User: The target is a DUF374 domain-containing protein from a Marinimicrobia bacterium.

Target sequence: MITKIKEFLIINITKLIFDVCCGTCKWTVFGEKNLDNAIKHKRGVLISGWHGRFLPISYYTAKYMKKNGLNFIAIAGRHRDAARITAILKTWGYNFIRGSSNKGAADVLNDMKKHFKDNQTICITSDGPKGPIQVAKPSSIKLAMKENVTILPITAIANNYWQINSWDKFIFPKPFSKMYVYIGDKIKYNAEKINNDYCSQLLSFEINKIQKINDKNIK

Starting binder: SLRDRVERAVVRAMMLVEFHPYLDDPDKMREKLKEFREFLEADGDPINMKDFEGFEKAMLEMIEASQ

In silico complex, binder last:
């Protein structure tokens, strides 16, 4: 009981930190019509960005979900730290596919497939959880391509931020900053070339392309 | 300034959140202290660094005393 009360307090302090940092920013969003159009087409949607940009991306999509009365799907990790983040994102309106100790990568992909067939939107950070930095893992995007799902790259950057010296160079926006979000056009691909290397390289290229454009806003 | 005060309050709240789970795990505590020092060195705010160094010293002394 005491340990659970402490966990509850830590989760709420963490949520407050995120709200102070992201909530006090002035937000400018580019390419939101690409997301609007993808959802209107009543196909599954995969939204993907880099793990190091997770916080501003997830905060943006939470605001989008609330504004539009939507619930997006994220994938929960199995580690203790992932439980805290999952709890916070649930308060923001995310639903979750859970990676449990008894549930392997194939089961996660099967759950993703079911959600895509239900015309749901799934948000992932394709280079996570362990990297390498900005190298997309192919399995989720390969599934999205085979299921004819609309795939959107996304990125975000604040003009003032703390950066953690970690594998993903995680960006933590400073309060009262200017935040820039960029949602790219749907990814076009050659269905005859679908394999792990093609999918990884294409997704990585598309996310990096919009990142280069969007990061110029904080020059 | 208000911005500076809010940023420093956020950093202190980050310390609470990041180190709480590792109070009973000396190896993880040392690892997290190193990571947070690197974070503050990159940030460059001397008040935040001074506050952290006081905390870091206290934590390392606690770990040493418990062995």

Expert: All structures and binding effects discussed here are computed, not measured.

User: What does H20L do in the binder's first helix?

Expert: It is predicted to strengthen binding greatly. Leucine packs against target K6 and I10 as histidine did, and binder P21 now reaches I10 too. A nonpolar side chain probably suits these hydrocarbon surfaces better. This mutant becomes the parent.

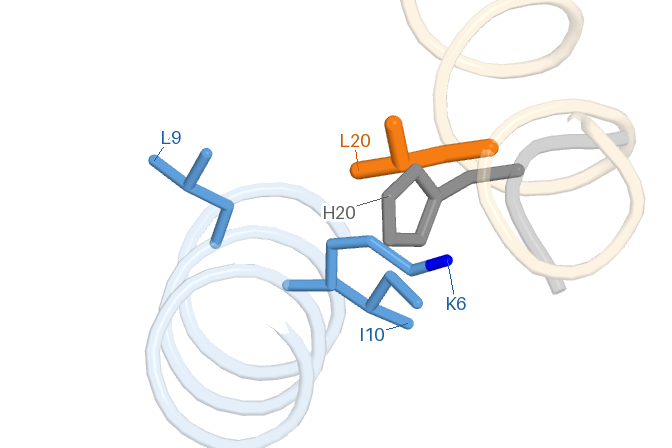
H20L beside target K6, L9 and I10, with the old side chain gray, the new one orange and target residues blue. In every panel, a dashed line is a polar contact in that particular model; the text follows the consensus of the predictions, so the two can differ.

User: And E7M, in the same helix?

Expert: Predicted affinity falls, so the parent stays. Methionine keeps glutamate's contacts with target W162, K174 and P175, but binder R3 loses its hydrogen bond to the target's F176 backbone. Removing a negative charge near K174 may also hurt.

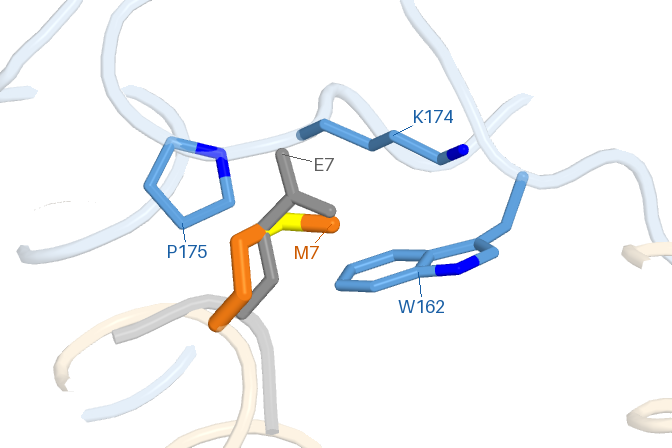
E7M with target W162, K174 and P175.

User: What about P21E with E64K?

Expert: Predicted binding is essentially unchanged, and neither swap is kept. In helix 1, E21 trades proline's contact with target I10 for a salt bridge to R84 and a backbone hydrogen bond to K6. Repulsion from nearby target D81 may offset those gains. Position 64, in helix 3, makes no lasting contact.

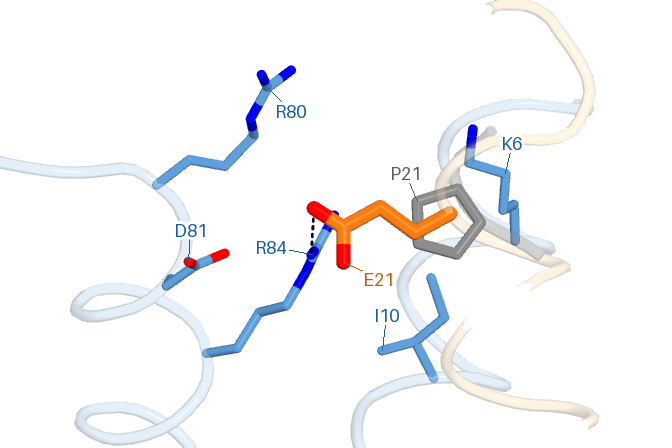
P21E among target K6, I10, R80, D81 and R84.

User: Next, E18R, E35G and I47T, one in each helix?

Expert: The combination is predicted to be deleterious and is dropped. None of these positions steadily touches the target before or after, so contacts don't explain the result.

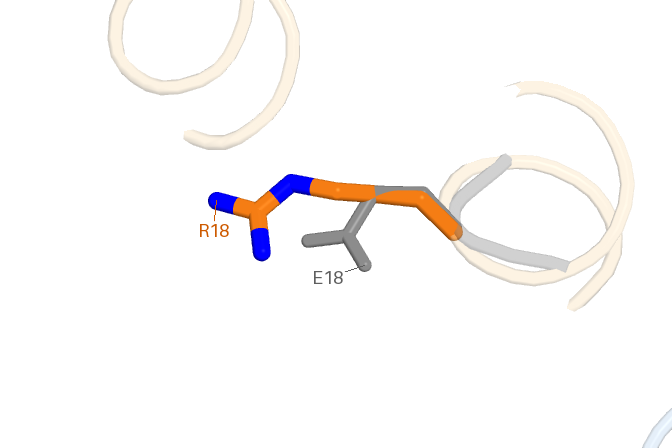
E18R, with no target residue close enough to draw.

User: How do A13W and P21Y fare?

Expert: They are predicted to be neutral, leaving the parent in place. In helix 1, W13 extends alanine's contact with target I17 to I13, L16 and V20. Y21 still touches target I10 and adds hydrogen bonds to the backbone of R80 and D81. More contact need not raise predicted affinity.

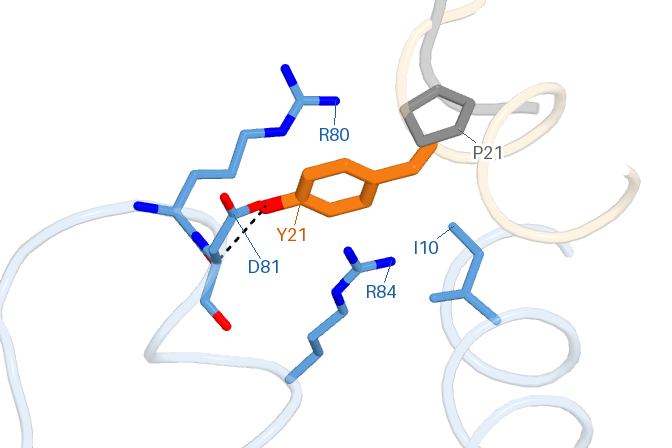
P21Y with target I10, R80, D81 and R84.

User: And L23F, E35G and N48H?

Expert: Together they are predicted to boost binding, making this the new parent. They lie in a loop, helix 2 and helix 3, respectively, without steady target contact. Binder E7 shifts from packing against target K174 to forming a salt bridge with it. The benefit may be indirect, and no single swap can be credited.

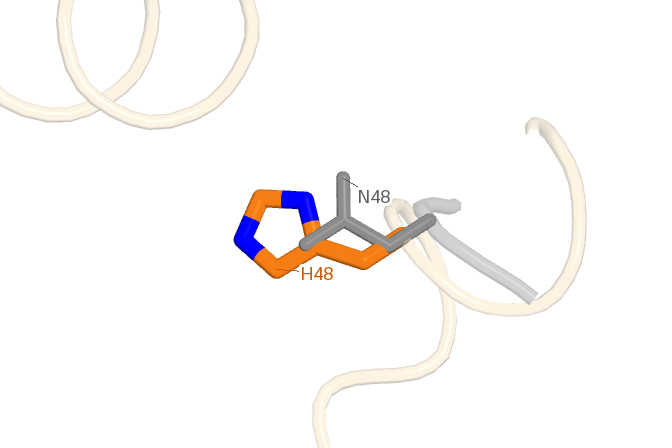
N48H, with no target residue near enough to show.

User: What happens with L16E, V17A and F39E?

Expert: Predicted affinity falls sharply, and the mutant is discarded. A17 still touches target I13, but E16 lets go of it. In helix 2, E39 loses phenylalanine's packing on target W162, Q163 and I164, while binder D43 loses its links to W162 and K174. Charges probably suit these largely nonpolar patches poorly.

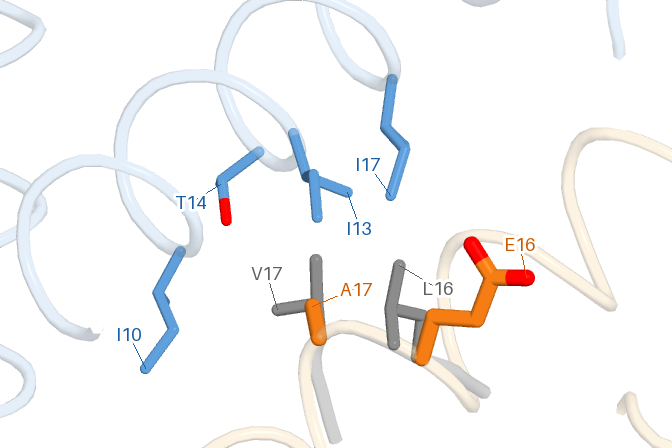
V17A and L16E near target I10, I13, T14 and I17.

User: What about E7G and A13G?

Expert: The pair is predicted to weaken binding, so the parent stands. G7 forfeits the salt bridge to target K174 and only grazes W162, while G13 merely brushes target I17, where alanine packed. Glycine may also loosen the helix.

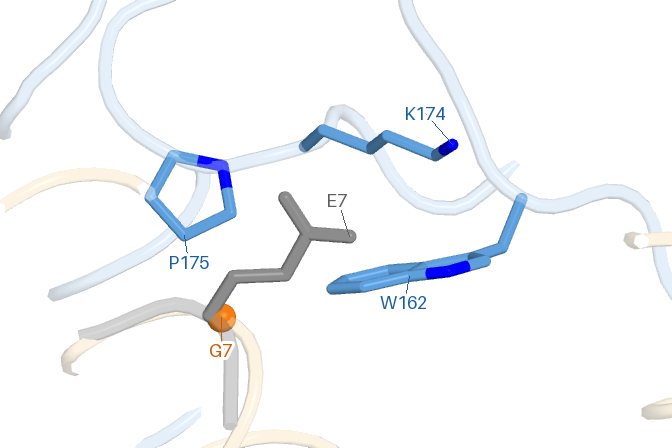
E7G beside target W162, K174 and P175.

User: And L16G, P21E and F39G?

Expert: Predicted binding is reduced, and none is retained. E21 gains a salt bridge to target R84, but G16 loses target I13, and G39 keeps only a faint touch on Q163, giving up W162 and I164. Binder E7's salt bridge also disappears. The lost packing plausibly outweighs the gain.

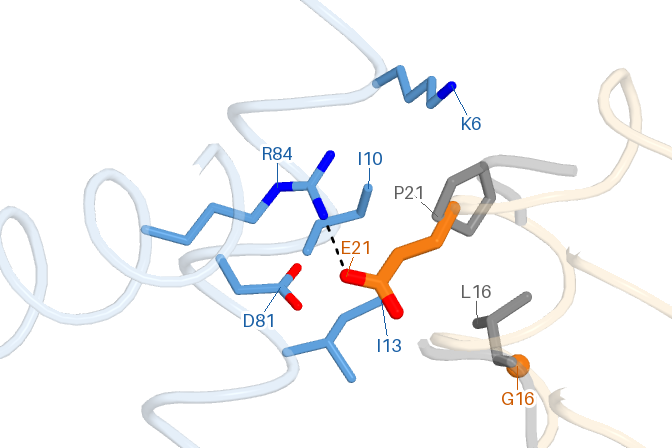
P21E and L16G with target K6, I10, I13, D81 and R84.

User: How about E7A, L20F and D43A?

Expert: They are predicted to diminish binding severely and are set aside. No reliable pose emerges, so the new contacts are unknown. The alanines remove both acids that paired with target K174, a plausible cause, though F20 might also fit poorly against target K6 and L9.

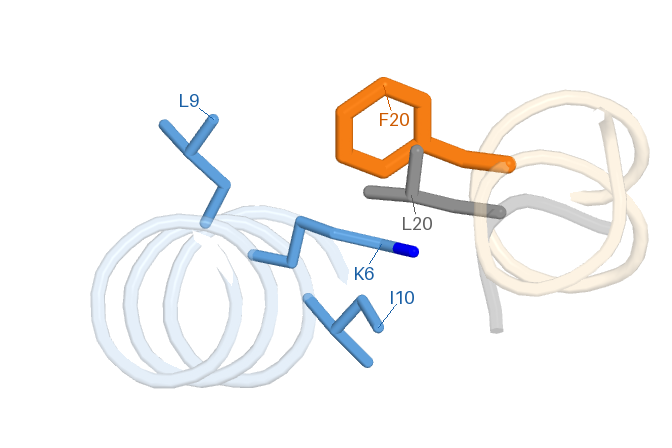
L20F near target K6, L9 and I10.

User: What do E7I and L16Y do?

Expert: Predicted affinity falls, and the parent is kept. Binder I7 packs against target W162 and P175 but cannot pair with K174's charge. Y16, despite its size, loses leucine's contact with target I13, and binder L20 slips off target L9.

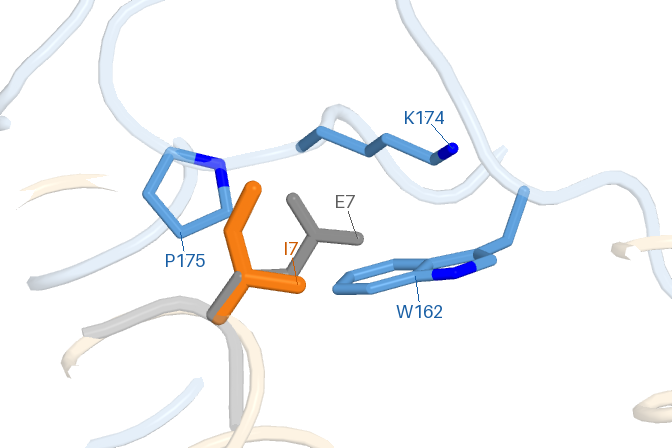
E7I with target W162, K174 and P175.

User: And A13Q with V17I?

Expert: This mutant is predicted to weaken binding and goes no further. Q13 still touches target I17, while the binder's new isoleucine adds target I10 and T14 to valine's contact with I13. Placing a polar amide against a nonpolar surface may be costly, but neither swap is isolated.

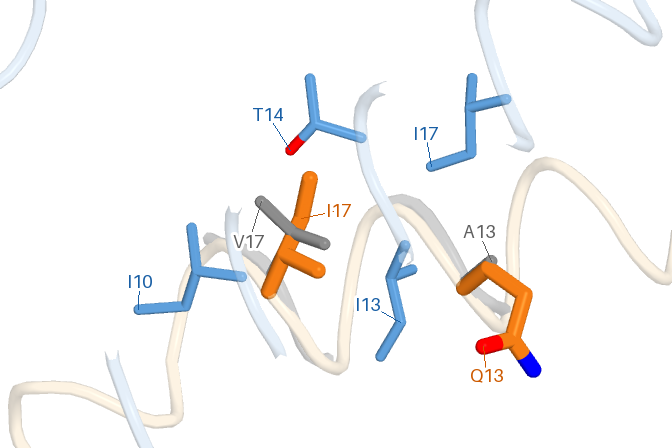
V17I and A13Q facing target I10, I13, T14 and I17.

User: What about E7R, V17I and L20R?

Expert: The set is predicted to be strongly deleterious and is dropped. The binder's placement is too uncertain to read contacts from. Repulsion is plausible, since the arginines replace residues that sat against target K174 and K6.

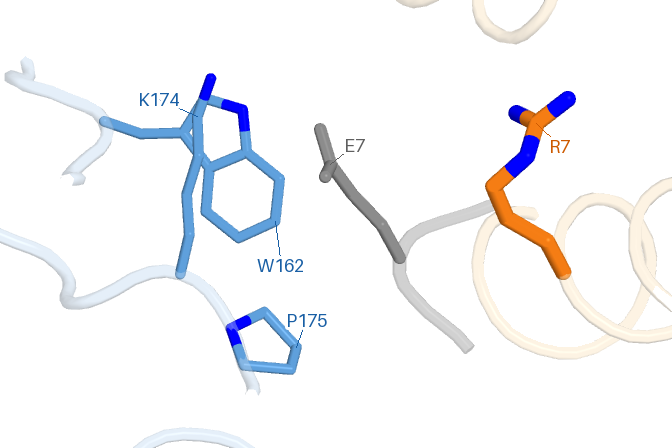
E7R laid onto the parent's pose, beside target W162, K174 and P175.

User: And L20R alone?

Expert: Predicted binding is greatly reduced, so leucine stays. Arginine touches target I10 but gives up packing on K6 and L9 and brings a like charge close to K6. Binder L16 and P21 lose their packing, and E7 its salt bridge. This swap suffices for a large predicted loss, probably through repulsion and a shifted helix.

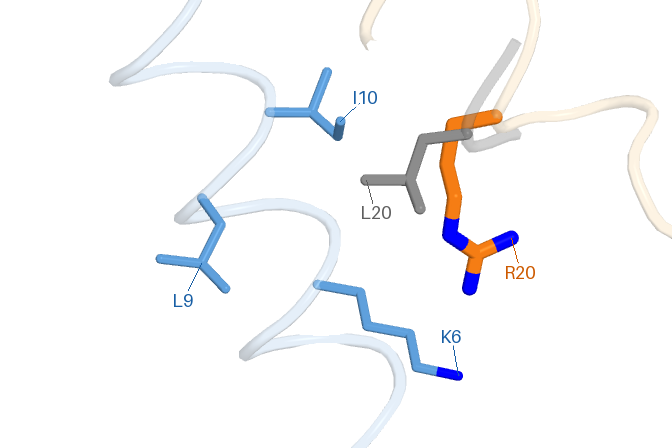
L20R with target K6, L9 and I10.

User: How do V10S and D43G fare?

Expert: Predicted affinity falls steeply, with no dependable pose, and the parent remains. Binder V10 packed against target C21 and W162, while D43 bonded to W162 and K174. Small, polar serine and side-chain-free glycine probably leave that tryptophan poorly covered.

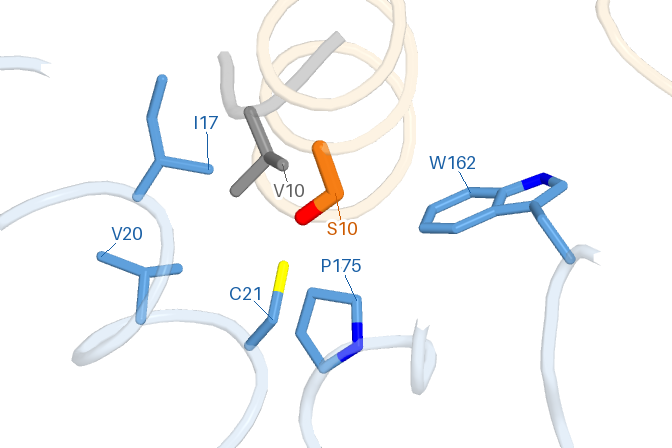
V10S among target I17, V20, C21, W162 and P175.

User: What about V11F, M15F and P21E, all in helix 1?

Expert: They are predicted to diminish binding greatly and are not kept. F11 touches target W162 as valine did, position 15 stays out of contact, and E21 forms salt bridges with target R80 and R84. However, binder E7 loses its bridge to K174, and D43 its packing on W162. The bulkier F11 may disturb that cluster.

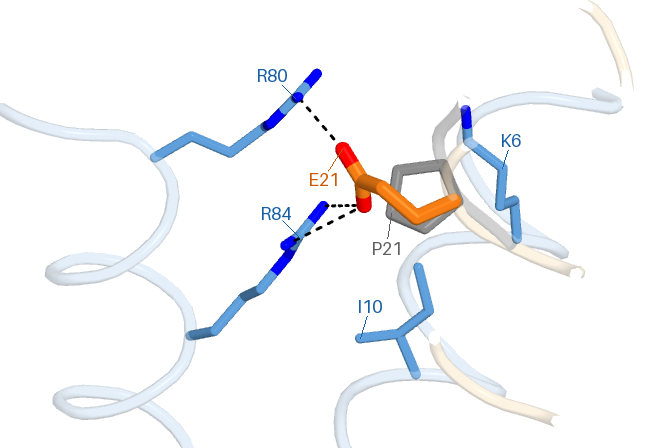
P21E with target K6, I10, R80 and R84.

User: And R3H, M14Q and P21H?

Expert: A large fall in affinity is predicted, so the parent holds. Without a trustworthy pose, the cause is uncertain. The swaps replace R3, which hydrogen-bonded to the target's F176 backbone, P21, which touched I10, and M14, which packed against target I17, W162 and F172. Glutamine may be too polar for that last site.

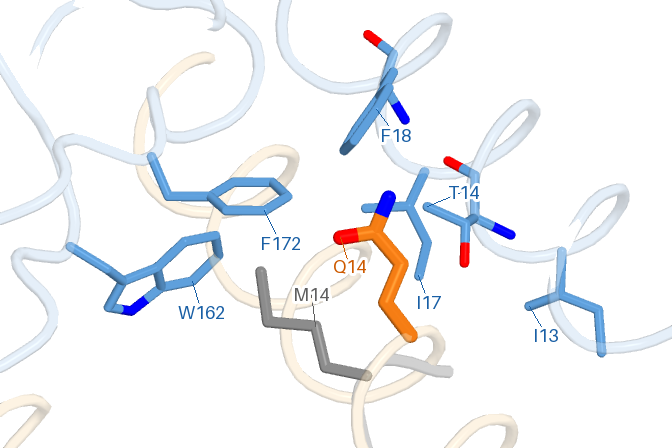
M14Q laid onto the parent's pose, near target I17, F18, W162 and F172.

User: What do E18R and P21E do together?

Expert: Predicted binding is improved, and both are carried forward. E21 retains proline's contact with target I10 and adds a salt bridge to R84, despite nearby D81. Binder L2 gains target F176, while L20 loses K6. R18 has no steady contact, but removing glutamate there may ease repulsion with E21. Both swaps appeared in mutants with no predicted gain, so context seems to matter.

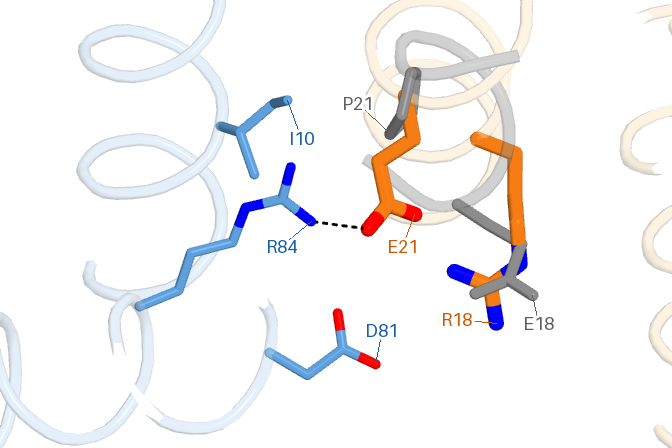
P21E and E18R with target I10, D81 and R84.

User: Which design is best overall, and what does this target want?

Expert: That last mutant is best, carrying E18R, H20L, P21E, L23F, E35G and N48H. It is predicted to bind far more strongly than the start, with a confidently modelled interface.

Final binder: SLRDRVERAVVRAMMLVRFLEYFDDPDKMREKLKGFREFLEADGDPIHMKDFEGFEKAMLEMIEASQ

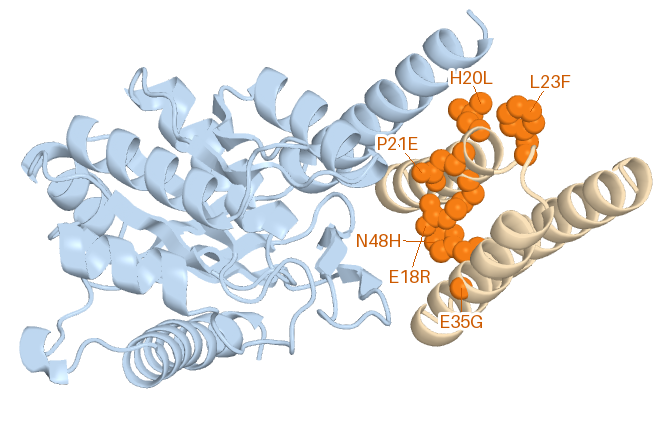
The final complex, with the target pale blue, the binder pale orange and side chains that differ from the start as orange spheres.

The predictions favor a largely nonpolar face on helix 1. Binder V10, V11 and M14, joined by F39 from helix 2, cover target W162. Small A13 and aliphatic L16 and V17 meet target I17 and I13, while L2, R3 and V6 hold F176. Leucine at binder position 20, against target L9 and I10, is the best-supported single gain.

Around that face, they favor acids at binder positions 7 and 43 for target K174 and, in some contexts, at 21 for R84. They disfavor arginine at 20 and replacing E7. Polar or glycine swaps in the nonpolar face also look best avoided, though that evidence comes from combined swaps, and extra bulk brings no dependable gain.